The target is a DUF2188 domain-containing protein from Micrococcaceae: MASAHVVPSGSMWLVKVNSVERSRHFTQDAAWDAARDYLAANGGGELNIHGMNGAIRAKDTIYPGNDPRNTRG

The starting antibody Fv, numbered sequentially along each chain: VH: QVQLQESGPGLVKPSETLSLTCTVSGGSVSSDRLSWIRQPPGKGLEWIGYIRRARYTKYNPSLRSRVTISVDTSKNQFSLKLSSVTAADTAVYYCARIRDGIDRIGGDLDIWGQGTMVTVSS VL: DIQMTQSPSSLSASVGDRVTITCQASQDIYDVLNWYQQKPGKAPKLLIYDATSLETGVPSRFSGSGSGTDFTFTISSLQPEDIATYYCQQFLIGEWTFGLGTKVDIK

In silico complex, binder last:
């Protein structure tokens, strides 16, 4: 399973998957959404959200998009 | 300023679905991060789940198979459904707002509703 | 899942006493921990966020310390209005966990 990180970089927020930058976003929320959606569409994985000081502030397991653990109805 | 108010039936029969609504005033269910927490009589707080930006949910693993949190943006409400209830689901149910921090990542429950008691009984 | 072990489950102290409550996390949660006060019949109230930061409007007799796995909440001089149950809460792992609570009474 992949490891995704949302990290600050200057005025932007980066999505890195397995240490490779996938996208850049103007806000942490947008990067968070993109990282979650990427993992859900690509076999799931661990999502790590960093604060402005670079420290991890949230960690979450994202299951593949059709896995019932991601959604409930 | 943001205010939250729980509403719903105070009595639910075993095996049925508990359904509660939280009405948000002075804030927005579309942008706010919102959570349900419960407290059985005389016991501690148990996190049920949250909904982030009207879209992304996360649930307590012990309840995940029975719980749904959803929003109604037209009424500025979010709701809790808990299926197949038993007496163990008797509790005070709170809705709460998760404060946005500098990083917009937070777990700070800074605004709470007053709570509503739900009893599961025949 | 992170387990939060809160101690003691209850205590009684005199007005003016120093009260100390601890929480221990089953794994490193850095400083991603909050403390709440719940007075009887009321909803909980946030007192301390990010382990050490005092919420606006909260009296300075309340404080928090610690990081990693071991956290302490302190009331430097207990007042009658501090009769309540206190809870810690971790929010690093997205499946959040509260401690079981510590009931504080006056002797």
């Amino acid at each position: 399973m992949a490891s995704a990180h949302v990290v600050p970089s200057g005025s932007m927020w980066l999505v890195k998957v397995n240490s490779v930058e996938r996208s850049r976003h103007f806000t942490q929320d947008a990067a968070w959404d993109a990282a979650r959606d990427y993992l859900a569409a690509n076999g799931g994985g661990e999502l790590n959200i960093h604060g402005m000081n670079g420290a991890i502030r949230a960690k979450d397991t994202i299951y593949p998009g059709n896995d019932p653990r991601n959604t409930r109805g | 300023q943001v205010q939250l108010q729980e509403s719903g039936p105070g009595l639910v029969k075993p095996s049925e679905t508990l359904s509660l609504t939280c009405t948000v005033s002075g804030g927005s269910v579309s942008s706010d991060r919102l959570s349900w927490i419960r407290q059985p009589p005389g016991k501690g707080l148990e996190w049920i789940g949250y909904i982030r930006r009207a879209r992304y949910t996360k649930y307590n693993p012990s309840l995940r198979s029975r719980v749904t949190i959803s929003v109604d943006t037209s009424k500025n409400q979010f709701s809790l459904k808990l299926s197949s209830v038993t007496a163990a689901d008797t509790a005070v149910y709170y809705c709460a707002r998760i404060r946005d921090g500098i990083d917009r990542i937070g777990g700070d429950l800074d605004i709470w509703g007053q709570g509503t008691m739900v009893t599961v009984s025949s | 899942d992170i387990q939060m072990t809160q101690s003691p489950s209850s205590l009684s102290a005199s007005v003016g006493d120093r009260v100390t409550i601890t929480c221990q996390a089953s794994q490193d949660i850095y400083d991603v921990l909050n403390w709440y006060q719940q007075k009887p019949g009321k909803a909980p109230k946030l007192l301390i966020y990010d382990a050490t930061s005092l919420e606006t409007g909260v009296p300075s007799r309340f404080s928090g310390s610690g990081s990693g796995t071991d956290f302490t909440f302190t009331i430097s001089s207990l007042q009658p209005e501090d009769i309540a149950t206190y809870y810690c809460q971790q929010f690093l792992i997205g499946e959040w966990t509260f401690g079981l609570g510590t009931k504080v009474d006056i002797k």

All structures and changes in binding described here are computed, not measured.

Q: How would you evaluate the effect of heavy-chain Y56→R/D103→N on affinity?

A: Predicted affinity increases. In CDR-H2, Y56 lay against target D33 and R36 and hydrogen-bonded to D37. Arginine forms salt bridges with D33 and D37, which probably outweigh its closeness to positive R36. In CDR-H3, residue 103 leaves target M52 to hydrogen-bond with W13 and the Q28 backbone, while neighbouring I102 gains backbone hydrogen bonds to target Q28 and D29. Either replacement could drive the gain, and both enter the template, the best design so far.

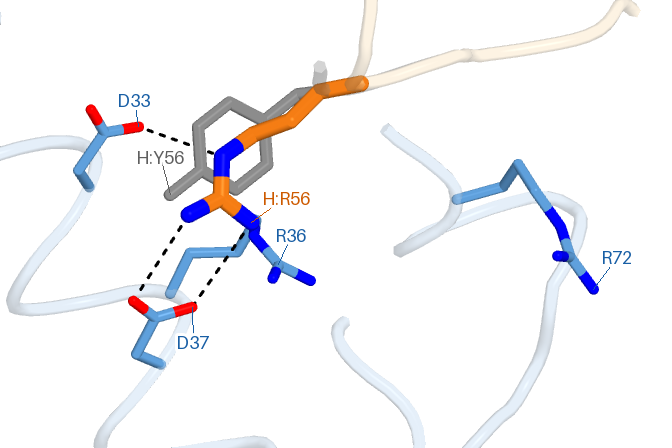
Heavy-chain Y56→R near target D33, R36 and D37, with the old side chain gray, the new one orange and target residues blue. These views use one predicted model apiece and draw its polar contacts as dashes; the discussion ignores those that don't recur across predictions.

Q: Should we worry about binding with heavy-chain Y59→G/R104→K?

A: Yes, it is predicted to worsen greatly. Y59 in CDR-H2 rested against target R69, a contact glycine cannot supply. In CDR-H3, R104 had a backbone hydrogen bond to target Q28, whereas lysine only grazes M52. Both losses may matter, and the template stays.

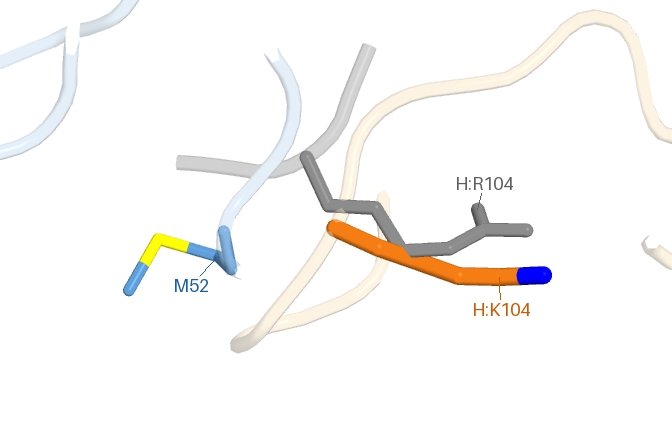
Heavy-chain R104→K near target M52, with the old binder laid onto the new pose.

Q: What happens to affinity when heavy-chain R33→F/R104→K is introduced?

A: Predicted affinity falls. R33 in CDR-H1 lay against target W32, which phenylalanine hardly reaches despite its aromatic ring. K104 keeps the backbone bond to target Q28 this time, so lysine need not break it. Weaker packing may contribute to the decline, and neither replacement is kept.

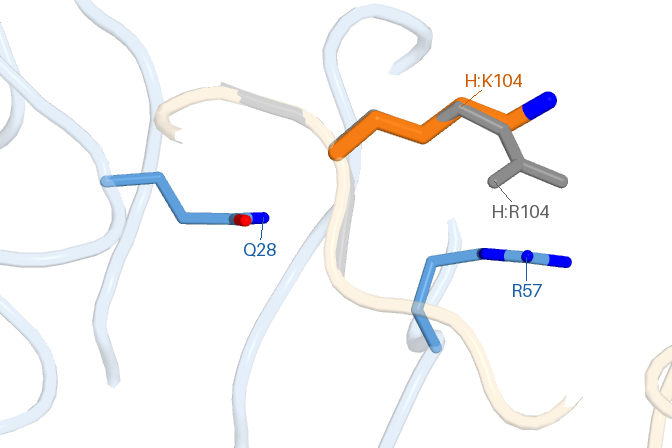
Heavy-chain R104→K beside target Q28 and R57.

Q: What effect does heavy-chain Y50→R/R53→Q have on affinity?

A: Predicted affinity decreases sharply. In CDR-H2, neutral Q53 still touches target D29 but cannot keep arginine's salt bridge. Residue 50 trades a faint contact with target W32 for a hydrogen bond to the G73 backbone. The pose shifts, and heavy-chain I102 loses its hold on target T27, Q28 and D29. The new bonds apparently fail to compensate, so the template stands.

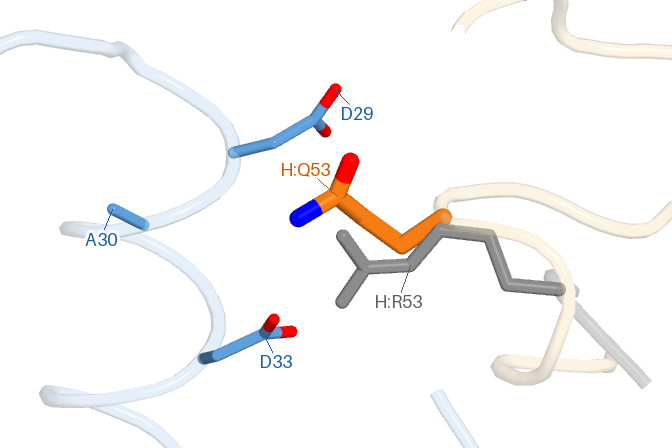
Heavy-chain R53→Q near target D29, A30 and D33.

Q: Is light-chain I93→S/G94→S a cause for concern?

A: No, it is predicted to enhance binding. In CDR-L3, S93 gives up most of isoleucine's contact with target K59. S94 keeps glycine's backbone hydrogen bond to K59 and now also touches and hydrogen-bonds to target D60. A hydroxyl suits that acidic neighbour and may explain the gain, though the replacements are not tested separately. Both join the template.

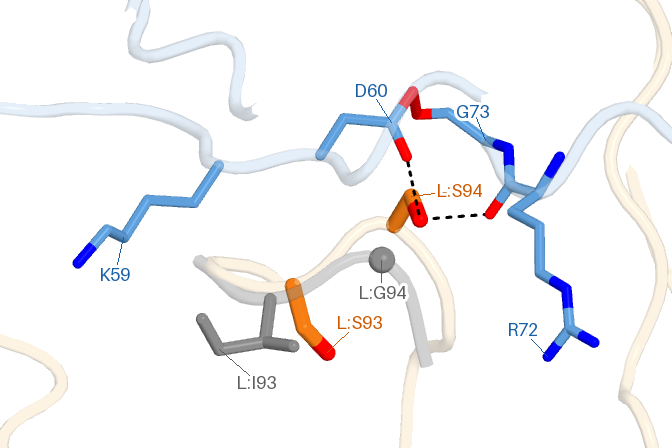
Light-chain I93→S/G94→S beside target K59 and D60.

Q: What happens to affinity with heavy-chain I105→G and light-chain V32→E?

A: Predicted affinity falls steeply, and the variant has no reliable pose. In the template, I105 of CDR-H3 nestles among target Q28, W32, I49 and R57, while V32 of CDR-L1 touches R57. Glycine would leave that partly hydrophobic patch uncovered, a plausible cost even if glutamate could pair with R57. The template is retained.

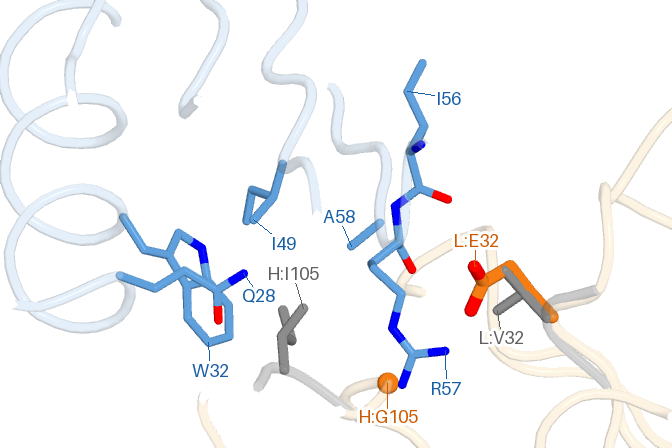
Heavy-chain I105→G and light-chain V32→E, laid onto the earlier design's pose near target Q28, W32, I49 and R57.

Q: How does heavy-chain N103→T/I105→Y affect affinity?

A: Predicted affinity decreases greatly, with a pose too uncertain to read. Threonine may not reproduce asparagine's hydrogen bonds to target W13 and Q28, and tyrosine may be too bulky for isoleucine's place beside target W32 and I49. Either could be responsible, and neither is adopted.

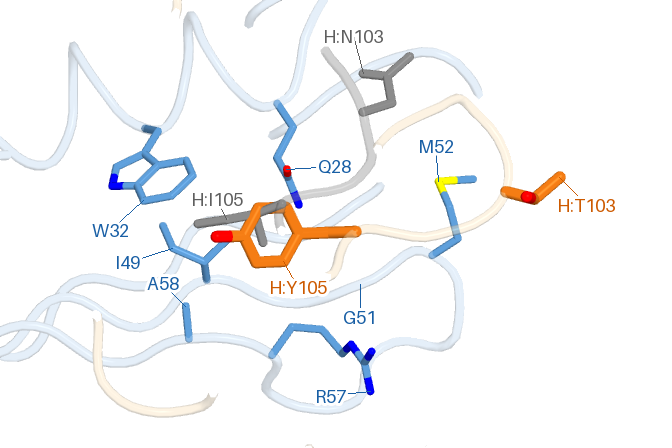
Heavy-chain N103→T/I105→Y near target Q28, W32, I49 and M52.

Q: Should we worry about heavy-chain T57→V/N103→D?

A: Yes, binding is predicted to be much worse. V57 in CDR-H2 meets target R72, where threonine only brushed P68 and T71. Restoring D103 brings a salt bridge with target R57 and a hydrogen bond to the M52 backbone, but the W13 contact disappears. So do the backbone bonds from heavy-chain I102 to target Q28 and D29. The seating of the loop seems to matter more than an added salt bridge, and the template stays.

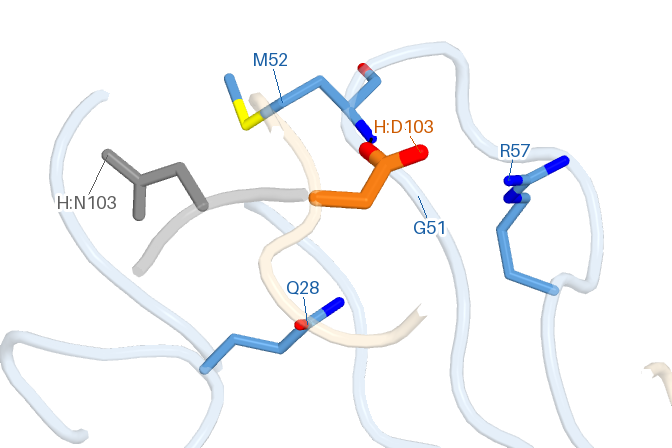
Heavy-chain N103→D near target Q28, M52 and R57, with the old binder laid onto the new pose.

Q: What becomes of affinity when heavy-chain R33→K/R52→M is introduced?

A: Predicted affinity falls a long way. R52 in CDR-H2 paired with target D29 and D33 and lay against W32, but uncharged methionine finds no lasting contact. K33 trades target W32 for a salt bridge with D29. Heavy-chain R56 also turns to D29, abandoning target D37. This reshuffling probably cannot make up for R52, and the pair is dropped.

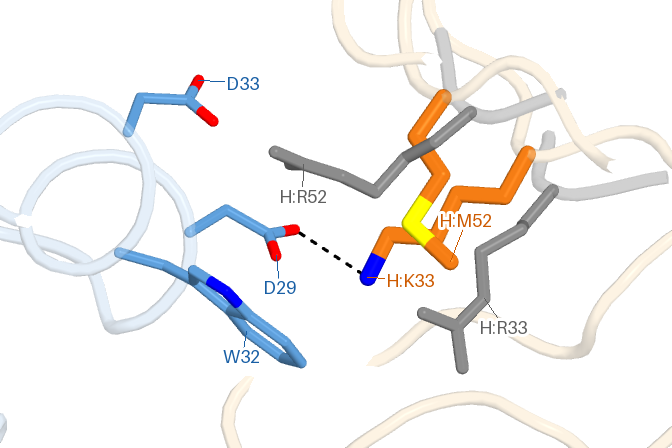
Heavy-chain R33→K/R52→M near target D29, W32 and D33.

Q: What is the effect of heavy-chain R53→V/T57→S on affinity?

A: Predicted affinity decreases. Valine loses arginine's packing and salt bridge with target D29, and heavy-chain R52 loses its bridge to target D33. Serine, like threonine, has only marginal contact, so the lost charge is the likelier cause, consistent with the R53→Q round. The template is unchanged.

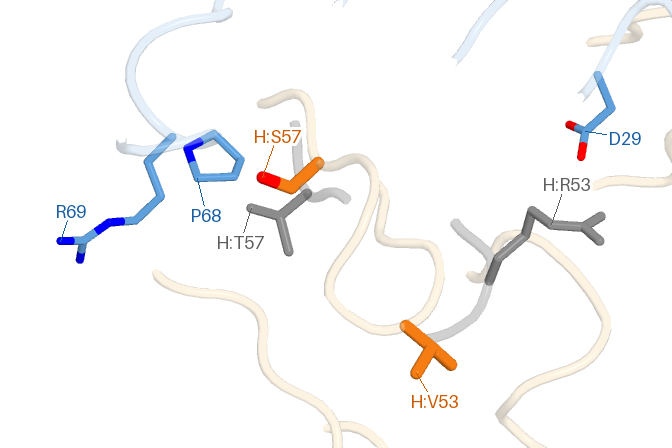
Heavy-chain R53→V/T57→S near target D29, P68 and R69.

Q: Is there reason to worry about light-chain Y30→W/L92→E?

A: Yes, binding is predicted to worsen severely, and no dependable pose emerges. In the template, Y30 of CDR-L1 rests on target I56, while L92 of CDR-L3 lies along target A58 and K59, bonding backbone to backbone with K59. Glutamate may suit this close packing poorly despite the nearby lysine, or tryptophan may crowd I56. Neither is kept.

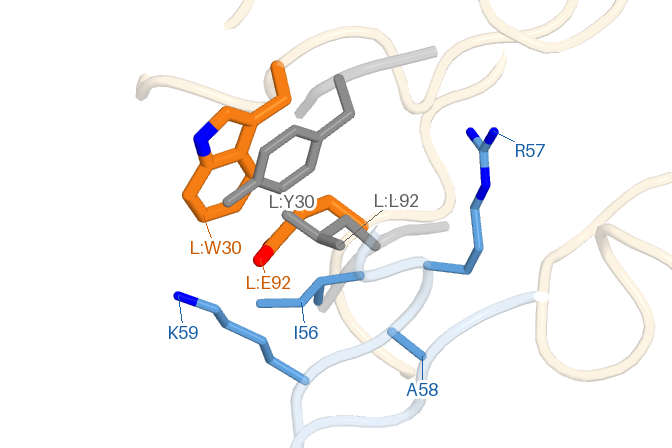
Light-chain Y30→W/L92→E beside target I56, R57, A58 and K59.

Q: What happens to affinity with heavy-chain R56→D/N103→S?

A: Predicted affinity falls sharply, and the pose is again uncertain. Aspartate puts a negative charge where arginine paired with target D33 and D37, so repulsion is likely. Serine may also be too short for asparagine's bonds to target W13 and Q28. The template remains.

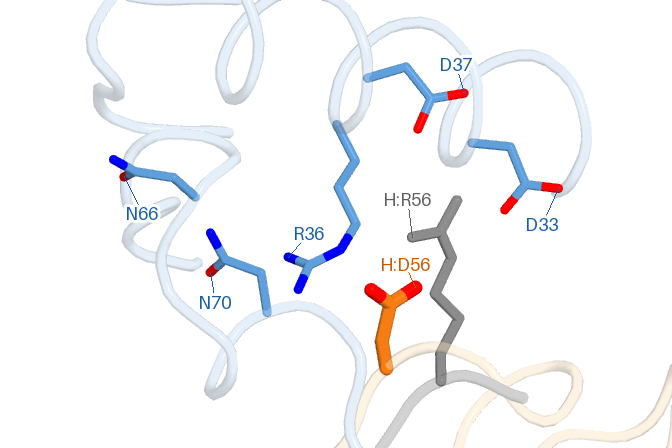
Heavy-chain R56→D near target D33, R36 and D37.

Q: How would you evaluate the effect of light-chain S94→L/E95→D?

A: Predicted affinity increases. Leucine gives up serine's hydrogen bond to target D60 but packs against W32, A58 and D60, keeping the backbone bond to K59. Heavy-chain T57 also gains a backbone bond to target G73. E95 had no stable contact, and D95 sits near the like charge of target D60, so leucine's nonpolar packing is the more plausible benefit. Both replacements enter the template.

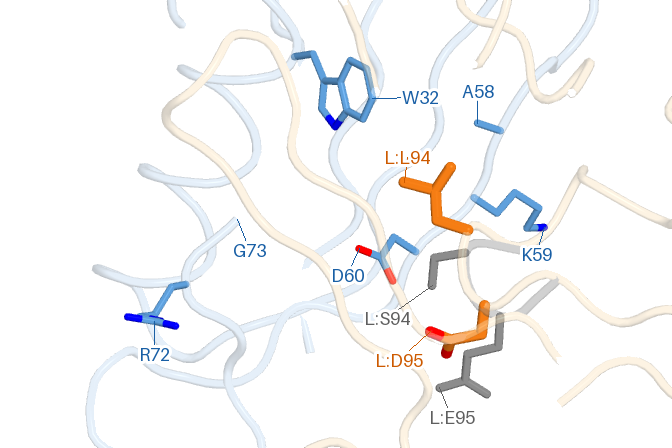
Light-chain S94→L/E95→D near target W32, A58, K59 and D60.

Q: Should heavy-chain R56→L/T57→W concern us?

A: Yes, binding is predicted to be far weaker. L56 touches target W32 but forfeits the salt bridges to D33 and D37. W57 lies against target R72 and G73 without threonine's backbone bond to G73. Heavy-chain R52 also loses its bridges to target D29 and D33. Added packing seems a poor exchange for this charge network, and the template holds.

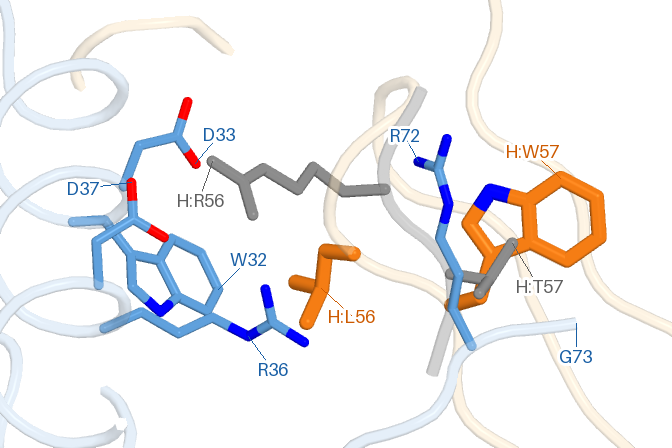
Heavy-chain R56→L/T57→W near target W32, D33, D37, R72 and G73.

Q: What happens to affinity when heavy-chain R56→L and light-chain L94→F are introduced?

A: Predicted affinity falls. F94 keeps leucine's contacts with target W32, A58, K59 and D60, whereas L56 only skims target D33, R36 and G73. Heavy-chain T57 and I102 also lose backbone bonds to target G73 and Q28, respectively. The missing salt bridges at position 56 are the likelier explanation, and neither replacement is carried forward.

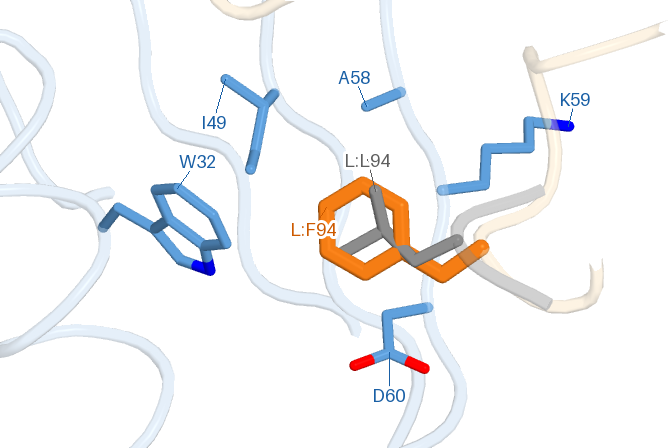
Light-chain L94→F near target W32, A58, K59 and D60.

The best design overall carries heavy-chain Y56→R/D103→N and light-chain I93→S/G94→L/E95→D. It is predicted to bind far better than the starting antibody, with a confidently modelled interface.

Its sequence: VH: QVQLQESGPGLVKPSETLSLTCTVSGGSVSSDRLSWIRQPPGKGLEWIGYIRRARRTKYNPSLRSRVTISVDTSKNQFSLKLSSVTAADTAVYYCARIRDGINRIGGDLDIWGQGTMVTVSS VL: DIQMTQSPSSLSASVGDRVTITCQASQDIYDVLNWYQQKPGKAPKLLIYDATSLETGVPSRFSGSGSGTDFTFTISSLQPEDIATYYCQQFLSLDWTFGLGTKVDIK

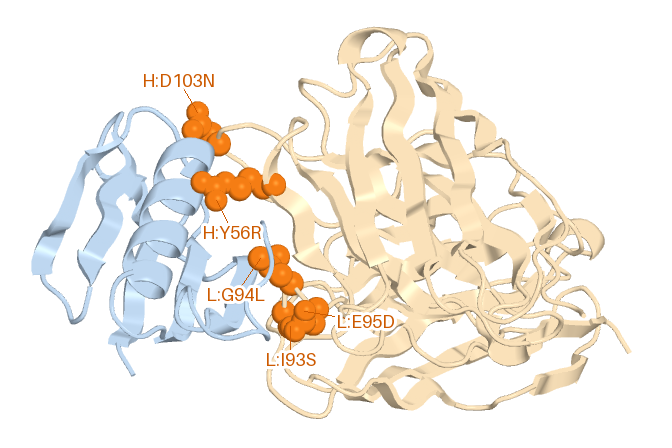
The final complex, with the target pale blue, the binder pale orange and side chains that differ from the start shown as orange spheres.

The predictions favor positive charge facing the target's helical D29, D33 and D37, supplied by heavy-chain R52, R53, R55 and R56. They favor nonpolar side chains around target W32, with isoleucine at heavy-chain 105 and leucine at light-chain 94. Asparagine at heavy-chain 103 suits target W13 and appears to help seat heavy-chain I102 against the backbone of target Q28 and D29.

Along the target's I56 to D60 stretch, the favored design packs with light-chain Y30 and L92, and bonds to the K59 backbone through light-chain 92 and 94. Light-chain D31 and D50 pair with target R57, and heavy-chain K58 with target D60, though these pairings are never directly tested.

Because replacements come in pairs, the individual lessons remain inferences. The predictions argue against removing or reversing the CDR-H2 positive charges, greatly shrinking or enlarging heavy-chain I105, putting an acid at light-chain 92, and giving up the CDR-H3 backbone bonds for a new salt bridge.